The target is an ABC transporter related protein from Ferrimonas balearica.

Target sequence: MIKVENLLYSIGSNTIIKNLSLEFGHGDTLVTGPNGCGKTTLLMIICGLINPTRGSVTVDKAFQSGTQTFSLSTEAITPPQNFTASQLLSLFNRYNHVDAERQCELIDKTEMCQFLNFNIGELSTGSKKKLSLITAISKRSKILLLDEPFNGLDNESLLVFESTLSDDTRGKIIVDHNNKLKINNTFHLG

Starting minibinder: MSEEELKEGAKKVEKLLKKLRKDIKKFGFSPEEIPESADKLIFYFFYNSPDPATRKYIAYLWSRL

Computed backbone of the complex, before any changes:
């Protein structure tokens, strides 16, 4: 699915990722490691938001779909605080190919419907996480990149997303301390 | 990154920003809100740019944050 070769990423004199080579198969992979070891940075390099200092990331042709190749959910990317959740969803759905039925179902099951007219800046951290996951999952992408998807969720929403992601057949690269999805293929970074 | 790739990427990003700002105006945002909101949306929506020059320029902009 994805091949990472001789990856190096530095910010000034600080090396975040050093000489990393690995392959992600068609199934799910859990990325582990200590806080600050570059797990979020790795996901952002894989989807192309960060250029590595050296090395390469190659996506197999079967998974290449232009703007629809990846979904990413991470707290490192913050949506505009002055938009309503509804306005963000409307623009997201205009610029991406989404499963509208699945998006509506997730909004209902996670009790986000009552917050759609709230500004994103008024949402709790947990509600912002729900919105991030709803957009990432409902996007008709080939590959899911999930950075701590369960951290900060209320128990009901955690069960909804755990079930949803367990049933999702797309290849997933997940950073999750508790391994809620019980992923067997694990890669330790650090 | 070559100067030519950055220039090509910048032109494509500006075209995306013009489209985003036009779409955002339909929501009735104040003029003060539109440029900031559109610029932030580029990272949220377009990290998967379909073309290499646009992707390289978006990553360049991100590196400056």
């Amino acid at each position: 699915m994805i091949k990472v070769e001789n990856l190096l990423y530095s910010i000034g004199s600080n090396t975040i990722i050093k000489n990393l080579s690995l392959e992600f198969g068609h199934g799910d992979t859990l990325v582990t490691g200590p806080n600050g070891c570059g797990k979020t940075t790795l996901l952002m390099i894989i989807c192309g938001l960060i250029n590595p200092t050296r090395g390469s990331v190659t996506v197999d042709k079967a998974f290449q779909s232009g703007t629809q190749t990846f979904s990413l959910s991470t707290e490192a990317i913050t949506p505009p605080q002055n938009f309503t959740a509804s306005q963000l969803l409307s623009l997201f759905n205009r610029y991406n190919h989404v499963d509208a039925e699945r998006q509506c179902e997730l909004i209902d099951k996670t009790e986000m419907c009552q917050f759609l007219n709230f500004n994103i800046g008024e949402l709790s951290t947990g509600s912002k996480k729900k919105l991030s996951l709803i957009t990432a999952i409902s996007k008709r992408s080939k590959i899911l990149l999930l950075d701590e998807p369960f951290n900060g969720l209320d128990n009901e929403s955690l069960l909804v997303f755990e079930s949803t992601l367990s049933d999702d057949t797309r290849g997933k690269i997940i950073v999750d301390h508790n391994n809620k999805l019980k992923i067997n293929n694990t890669f330790h970074l650090g | 990154m070559s100067e030519e790739e950055l220039k090509e990427g910048a032109k494509k990003v500006e075209k995306l920003l013009k489209k985003l700002r036009k779409d955002i105006k339909k929501f009735g945002f104040s003029p003060e809100e539109i440029p900031e909101s559109a610029d932030k949306l580029i990272f949220y929506f377009f990290y998967n740019s379909p073309d290499p020059a646009t992707r390289k320029y978006i990553a360049y902009l991100w590196s400056r944050l």

All structures here are computed, and every shift in binding is a prediction rather than a measurement.

## Step 1: Y47R and I58T

Problem: Do Y47R and I58T make the binder stick better to the target?

Solution: No, predicted binding is far worse, with no reliable pose, so the starting design remains the baseline. The binder's loop residue Y47 lies against target C47, L49 and L72 and hydrogen-bonds to the L72 backbone, while I58 in helix 3 only grazes L49. Losing the ring is the likelier cause, though neither change is tested alone.

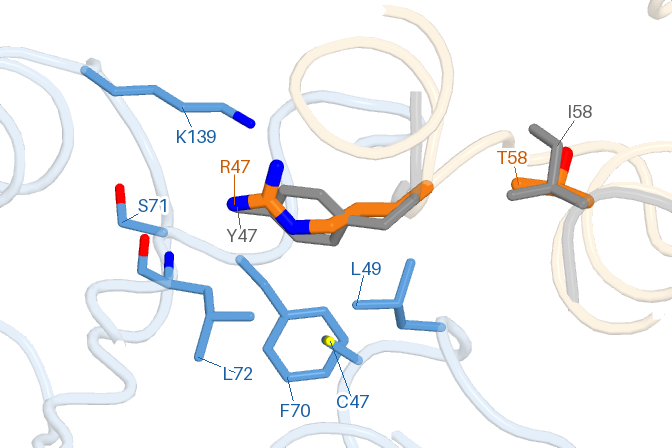
Y47R and I58T near target C47, L49 and L72, with old side chains gray, new ones orange and target residues blue. These views use one predicted model apiece and draw its polar contacts as dashes; the text counts only contacts that most of the models share.

## Step 2: F46L

Problem: How is binding affected by F46L?

Solution: Very negatively, by prediction. In the baseline, F46 in helix 2 rests on target Y95; with leucine, no dependable complex emerges. Both residues are hydrophobic, so the ring's size or shape probably matters, either against Y95 or within the binder's fold.

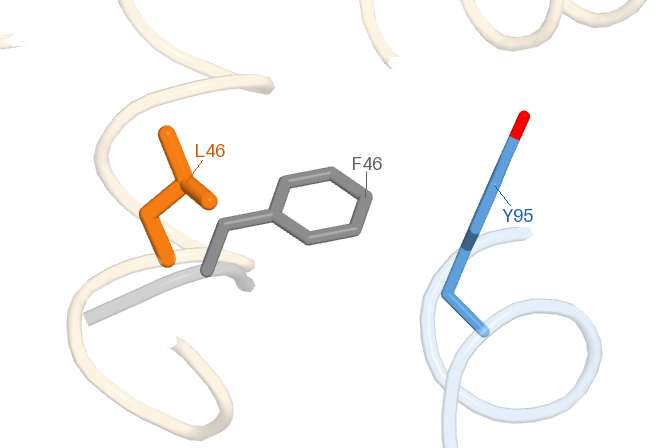
F46L beside target Y95.

## Step 3: D23R and F29Y

Problem: Do D23R and F29Y improve binding?

Solution: No, the variant is expected to bind far worse, and its pose is uncertain. D23 in helix 1 forms a salt bridge with target R94 and a hydrogen bond to Y95, while loop residue F29 touches target F83. Arginine facing R94 would replace attraction with repulsion, although the new hydroxyl at 29 may also contribute.

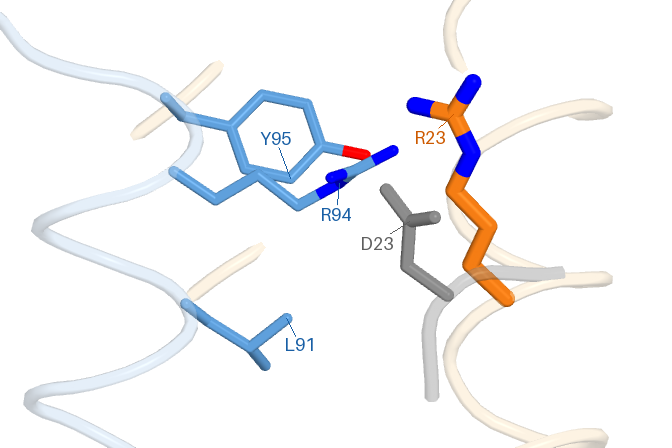
D23R near target R94 and Y95, with the variant laid onto the baseline's pose.

## Step 4: K19E and F27Y

Problem: Would K19E and F27Y give a firmer hold?

Solution: No, they make modelled binding far worse, leaving no trustworthy pose. Both sit in helix 1, K19 against target Y95 and F27 against target Q87 and L91. A hydroxyl may fit poorly beside L91, but its effect cannot be separated from the charge reversal.

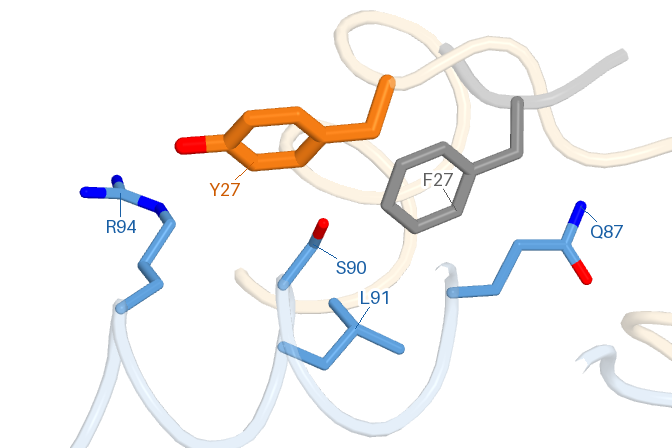
F27Y near target Q87, S90, L91 and R94.

## Step 5: Y44M and I58V

Problem: What effect do Y44M and I58V have?

Solution: A positive one in the prediction, and both enter the baseline. Methionine at 44 in helix 2 keeps tyrosine's contacts with target P79 and L88 but gives up I77 and a hydrogen bond to T135. V58, like isoleucine, hardly reaches target L49. The binder's N48 gains hydrogen bonds to target T67 and T69, so perhaps the flexible methionine lets the nearby loop settle, though the credit belongs to the pair.

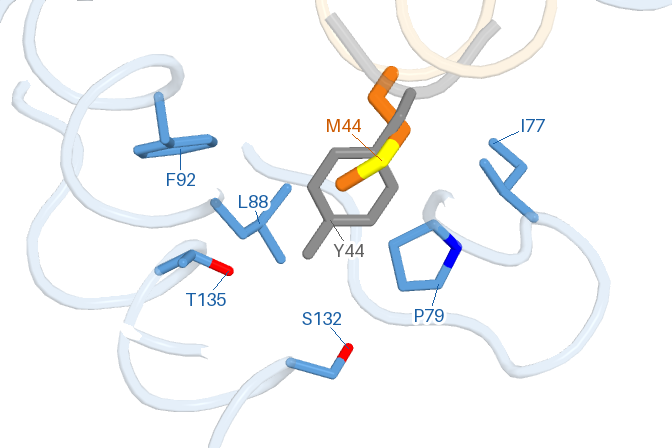
Y44M among target I77, P79, L88 and T135.

## Step 6: N48D

Problem: Does N48D make the binder bind better?

Solution: Yes, predicted binding goes up, and D48 joins the baseline. In the loop after helix 2, asparagine hydrogen-bonds to target G66, T67 and T69. Aspartate instead bonds to the backbone of T69 and F70 and forms a salt bridge with target K139. Adding a complementary charge at almost the same size plausibly explains the gain.

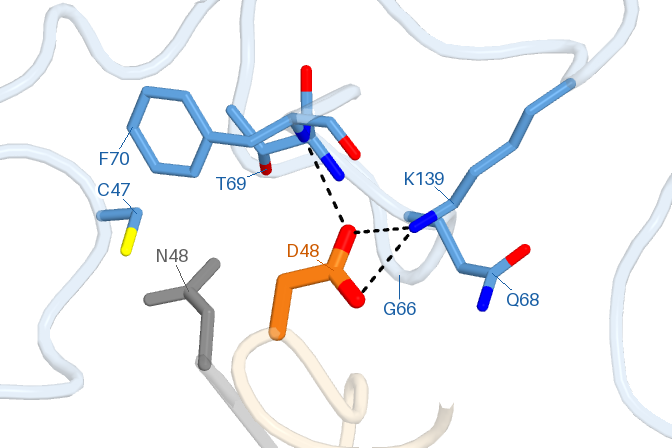
N48D near target T69, F70 and K139.

## Step 7: K19M

Problem: Does K19M help the binder hold on?

Solution: No, computed binding stays roughly where it was, and the baseline keeps K19. Methionine removes a positive charge near target R94 while preserving the packing and backbone hydrogen bond with Y95. That repulsion apparently costs little.

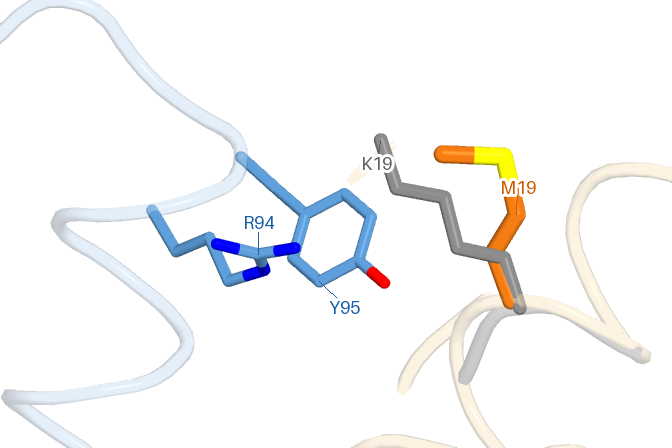
K19M beside target R94 and Y95.

## Step 8: L20A and F29N

Problem: How does binding respond to L20A and F29N?

Solution: It is predicted to fall sharply. Alanine at 20 in helix 1 keeps the backbone hydrogen bond to target Y95 but loses leucine's packing there. N29 scarcely meets target N82 and F83, which phenylalanine covered. Two hydrophobic contacts go at once, and either could be responsible.

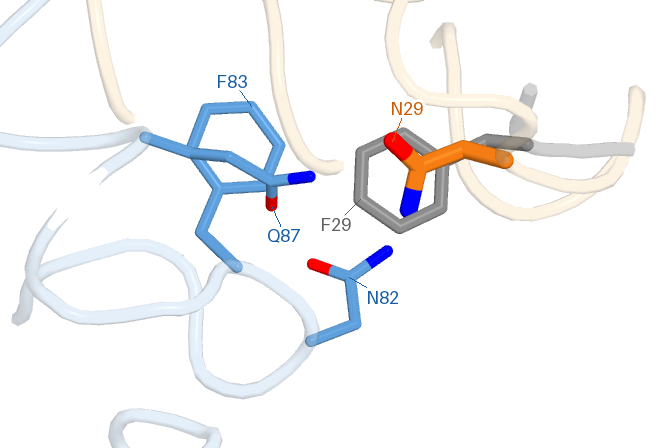
F29N near target N82, F83 and Q87.

## Step 9: F43Y and F45L

Problem: Are F43Y and F45L an improvement?

Solution: No, modelled binding stays about the same, so neither is kept. In helix 2, either ring at 43 only brushes target L49 and I77. L45 retains target F92 and Y95 but loses L88 and L91, while the binder's L20 picks up L91. A smaller hydrophobic residue seems tolerable, perhaps because that neighbour compensates.

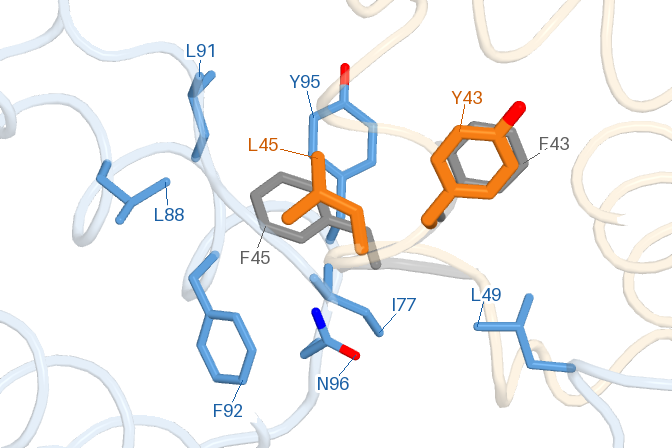
F43Y and F45L near target L49, I77, F92 and Y95.

## Step 10: A59F

Problem: Would A59F make the binder stick better?

Solution: No, it makes predicted binding worse. Alanine in helix 3 touches target L49, and phenylalanine reaches I50 and N51 as well. The added contacts do not explain the decline; the ring may be too bulky for this spot.

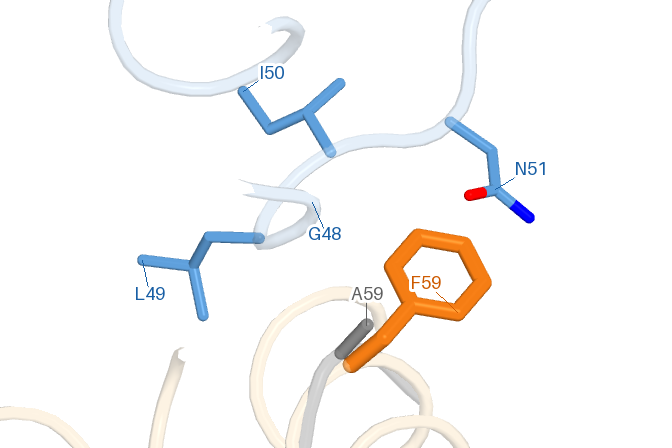
A59F against target L49, I50 and N51.

## Step 11: M44F and D48G

Problem: How is binding affected by M44F and D48G?

Solution: The computed effect is strongly negative. F44 keeps methionine's contacts with target I77, P79 and L88 and adds F92. G48 loses the salt bridge to target K139 and the hydrogen bonds to T69 and F70, bonding to the C47 backbone instead. Given step 6, losing aspartate is the likelier cause, though the ring may share the blame.

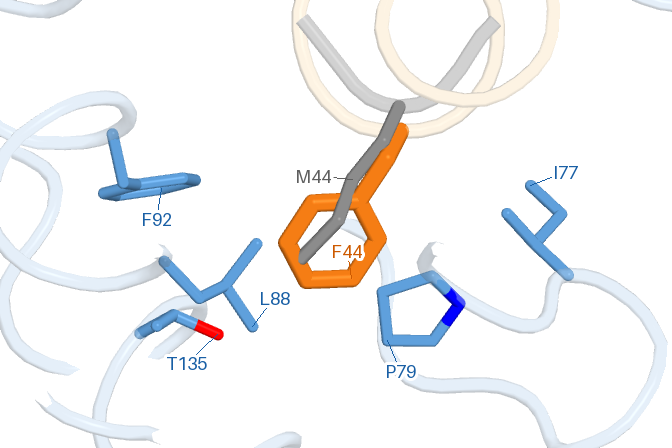
M44F among target I77, P79, L88 and F92.

## Step 12: S37W and M44V

Problem: Do S37W and M44V strengthen binding?

Solution: No, much weaker binding is expected. W37 in helix 2 adds target N82 to serine's contacts with P80 and F83, while the binder's F27 loses F83. V44 keeps target P79 but no longer reaches I77 or L88. Crowding at 37 and a gap at 44 are both plausible causes.

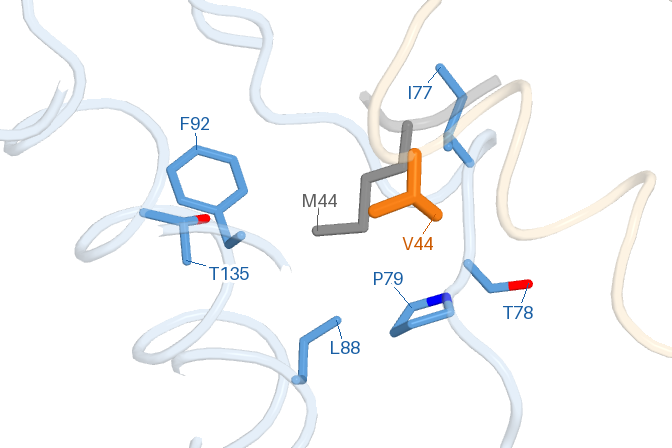
M44V near target I77, P79 and L88.

## Step 13: E33D

Problem: Does E33D give a better grip?

Solution: No, predicted binding stays roughly level, and E33 is retained. Glutamate in helix 2 hydrogen-bonds to target N82, which the shorter aspartate hardly reaches. The bond seems dispensable, perhaps because water can replace it.

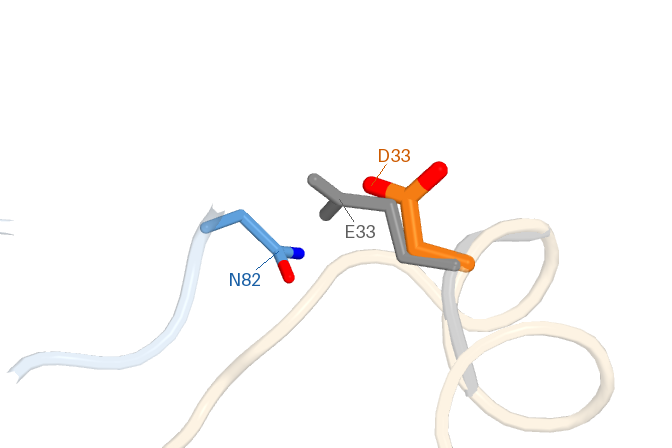
E33D beside target N82.

## Step 14: F27H and E33F

Problem: What do F27H and E33F do to binding?

Solution: They weaken it in the prediction. Of F27's partners, target F83, Q87 and L91, histidine keeps only L91. F33 loses the hydrogen bond to target N82, but step 13 suggests that matters little, which points toward the smaller, more polar ring at 27.

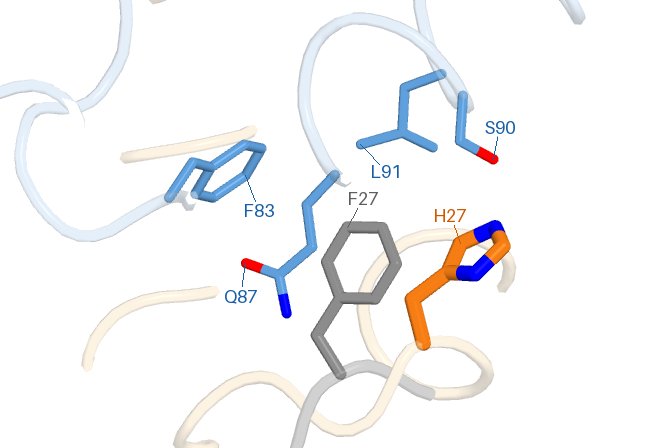
F27H near target F83, Q87 and L91.

## Step 15: F43A and F45Q

Problem: Do F43A and F45Q make a better binder?

Solution: No, it is modelled to bind far worse. Q45 keeps target Y95 and hydrogen-bonds to N96, but abandons L88, L91 and F92. A polar amide probably suits this oily patch less than leucine does. Position 43 has little target contact to lose, though alanine could loosen the binder's core.

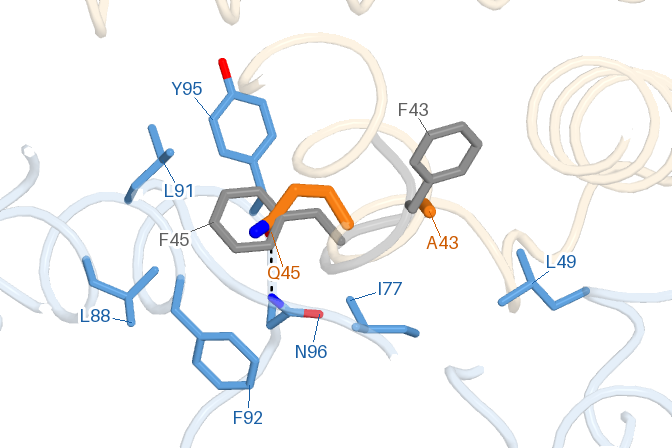
F43A and F45Q near target L49, F92, Y95 and N96.

## Step 16: L20F and F27N

Problem: Would L20F and F27N tighten the complex?

Solution: No, they make computed binding far worse. F20 still lies on target Y95 but loses the backbone hydrogen bond. N27 trades packing on target F83, Q87 and L91 for a backbone hydrogen bond to Q87. This again suggests that 27 needs hydrophobic bulk, although F20 may also hurt.

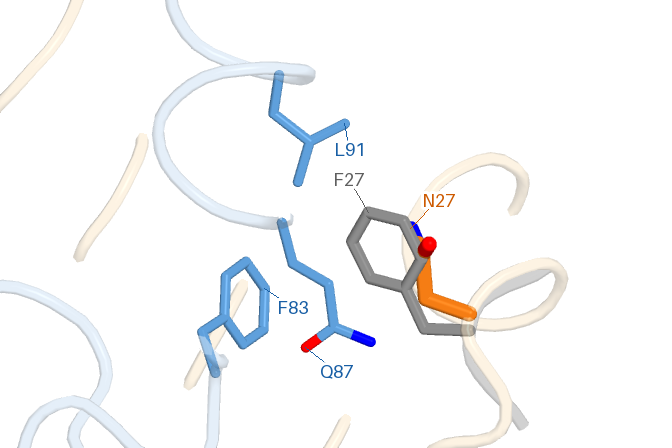
F27N near target F83, Q87 and L91.

## Step 17: F27Y and V58W

Problem: How does binding fare with F27Y and V58W?

Solution: Very poorly by prediction, with no credible pose. As in step 4, a hydroxyl is added to the ring that meets target L91, which makes tyrosine suspect. However, a large tryptophan replacing V58, at the fringe of target L49, could itself disturb helix 3.

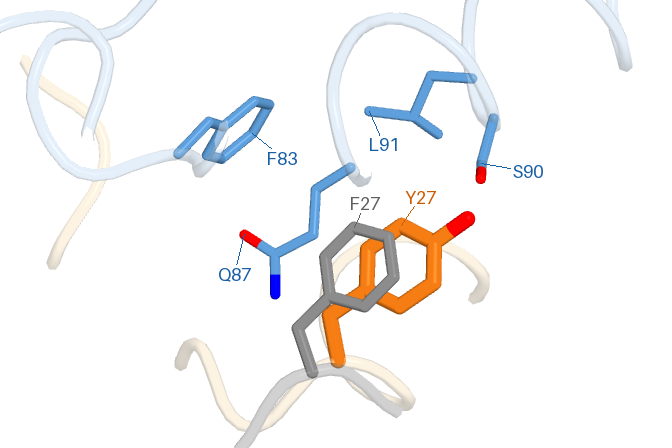
F27Y near target F83, Q87, S90 and L91.

## Step 18: P35R and S37G

Problem: Do P35R and S37G improve binding?

Solution: Yes, predicted binding goes up, and both are kept. Position 35 in helix 2 has no lasting target contact before or after, and G37 only skims target P80 and F83, where serine packed. Elsewhere, binder F29 gains target Q87 and D23 regains packing on Y95, while other contacts fade. The contacts do not explain the gain; helix 2 may simply sit differently.

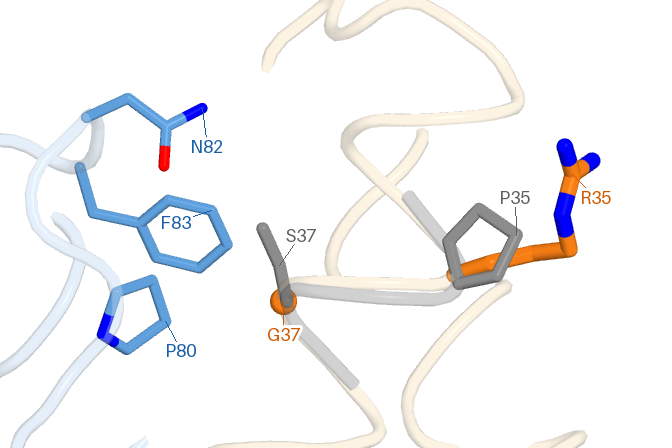
P35R and S37G, shown with target P80, N82 and F83.

## What the target wants

The best design carries P35R, S37G, Y44M, N48D and I58V. It has a confidently modelled interface and is predicted to bind far better than the start.

Final sequence: MSEEELKEGAKKVEKLLKKLRKDIKKFGFSPEEIREGADKLIFMFFYDSPDPATRKYVAYLWSRL

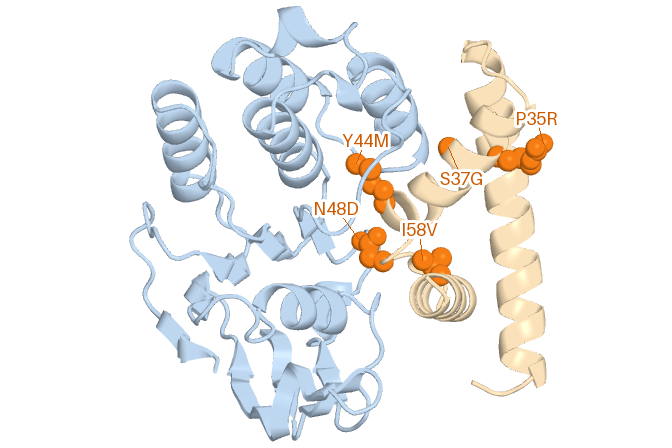
The final complex, with the target pale blue, the binder pale orange and side chains that differ from the start as orange spheres.

The predictions favor hydrophobic cover for target F83, L88, L91, F92 and Y95: leucine at binder position 20, phenylalanine at 27, 29 and 46, methionine at 44, and phenylalanine or possibly leucine at 45. Binder Y47 and W62 cover the patch around target L49, though W62 is never varied. Acidic side chains suit the target's positive charges, with D48 facing K139 and D23 facing R94. The evidence is firmest for F46 and D48, where single changes isolate the effect.

Positions 19 and 33 tolerate some variation, while 37 and 59 appear to prefer small residues. The predictions argue against polar replacements at 27, 29 or 45, arginine at 23 or 47, and bulk at 37, 58 or 59, although most of these are seen only in pairs.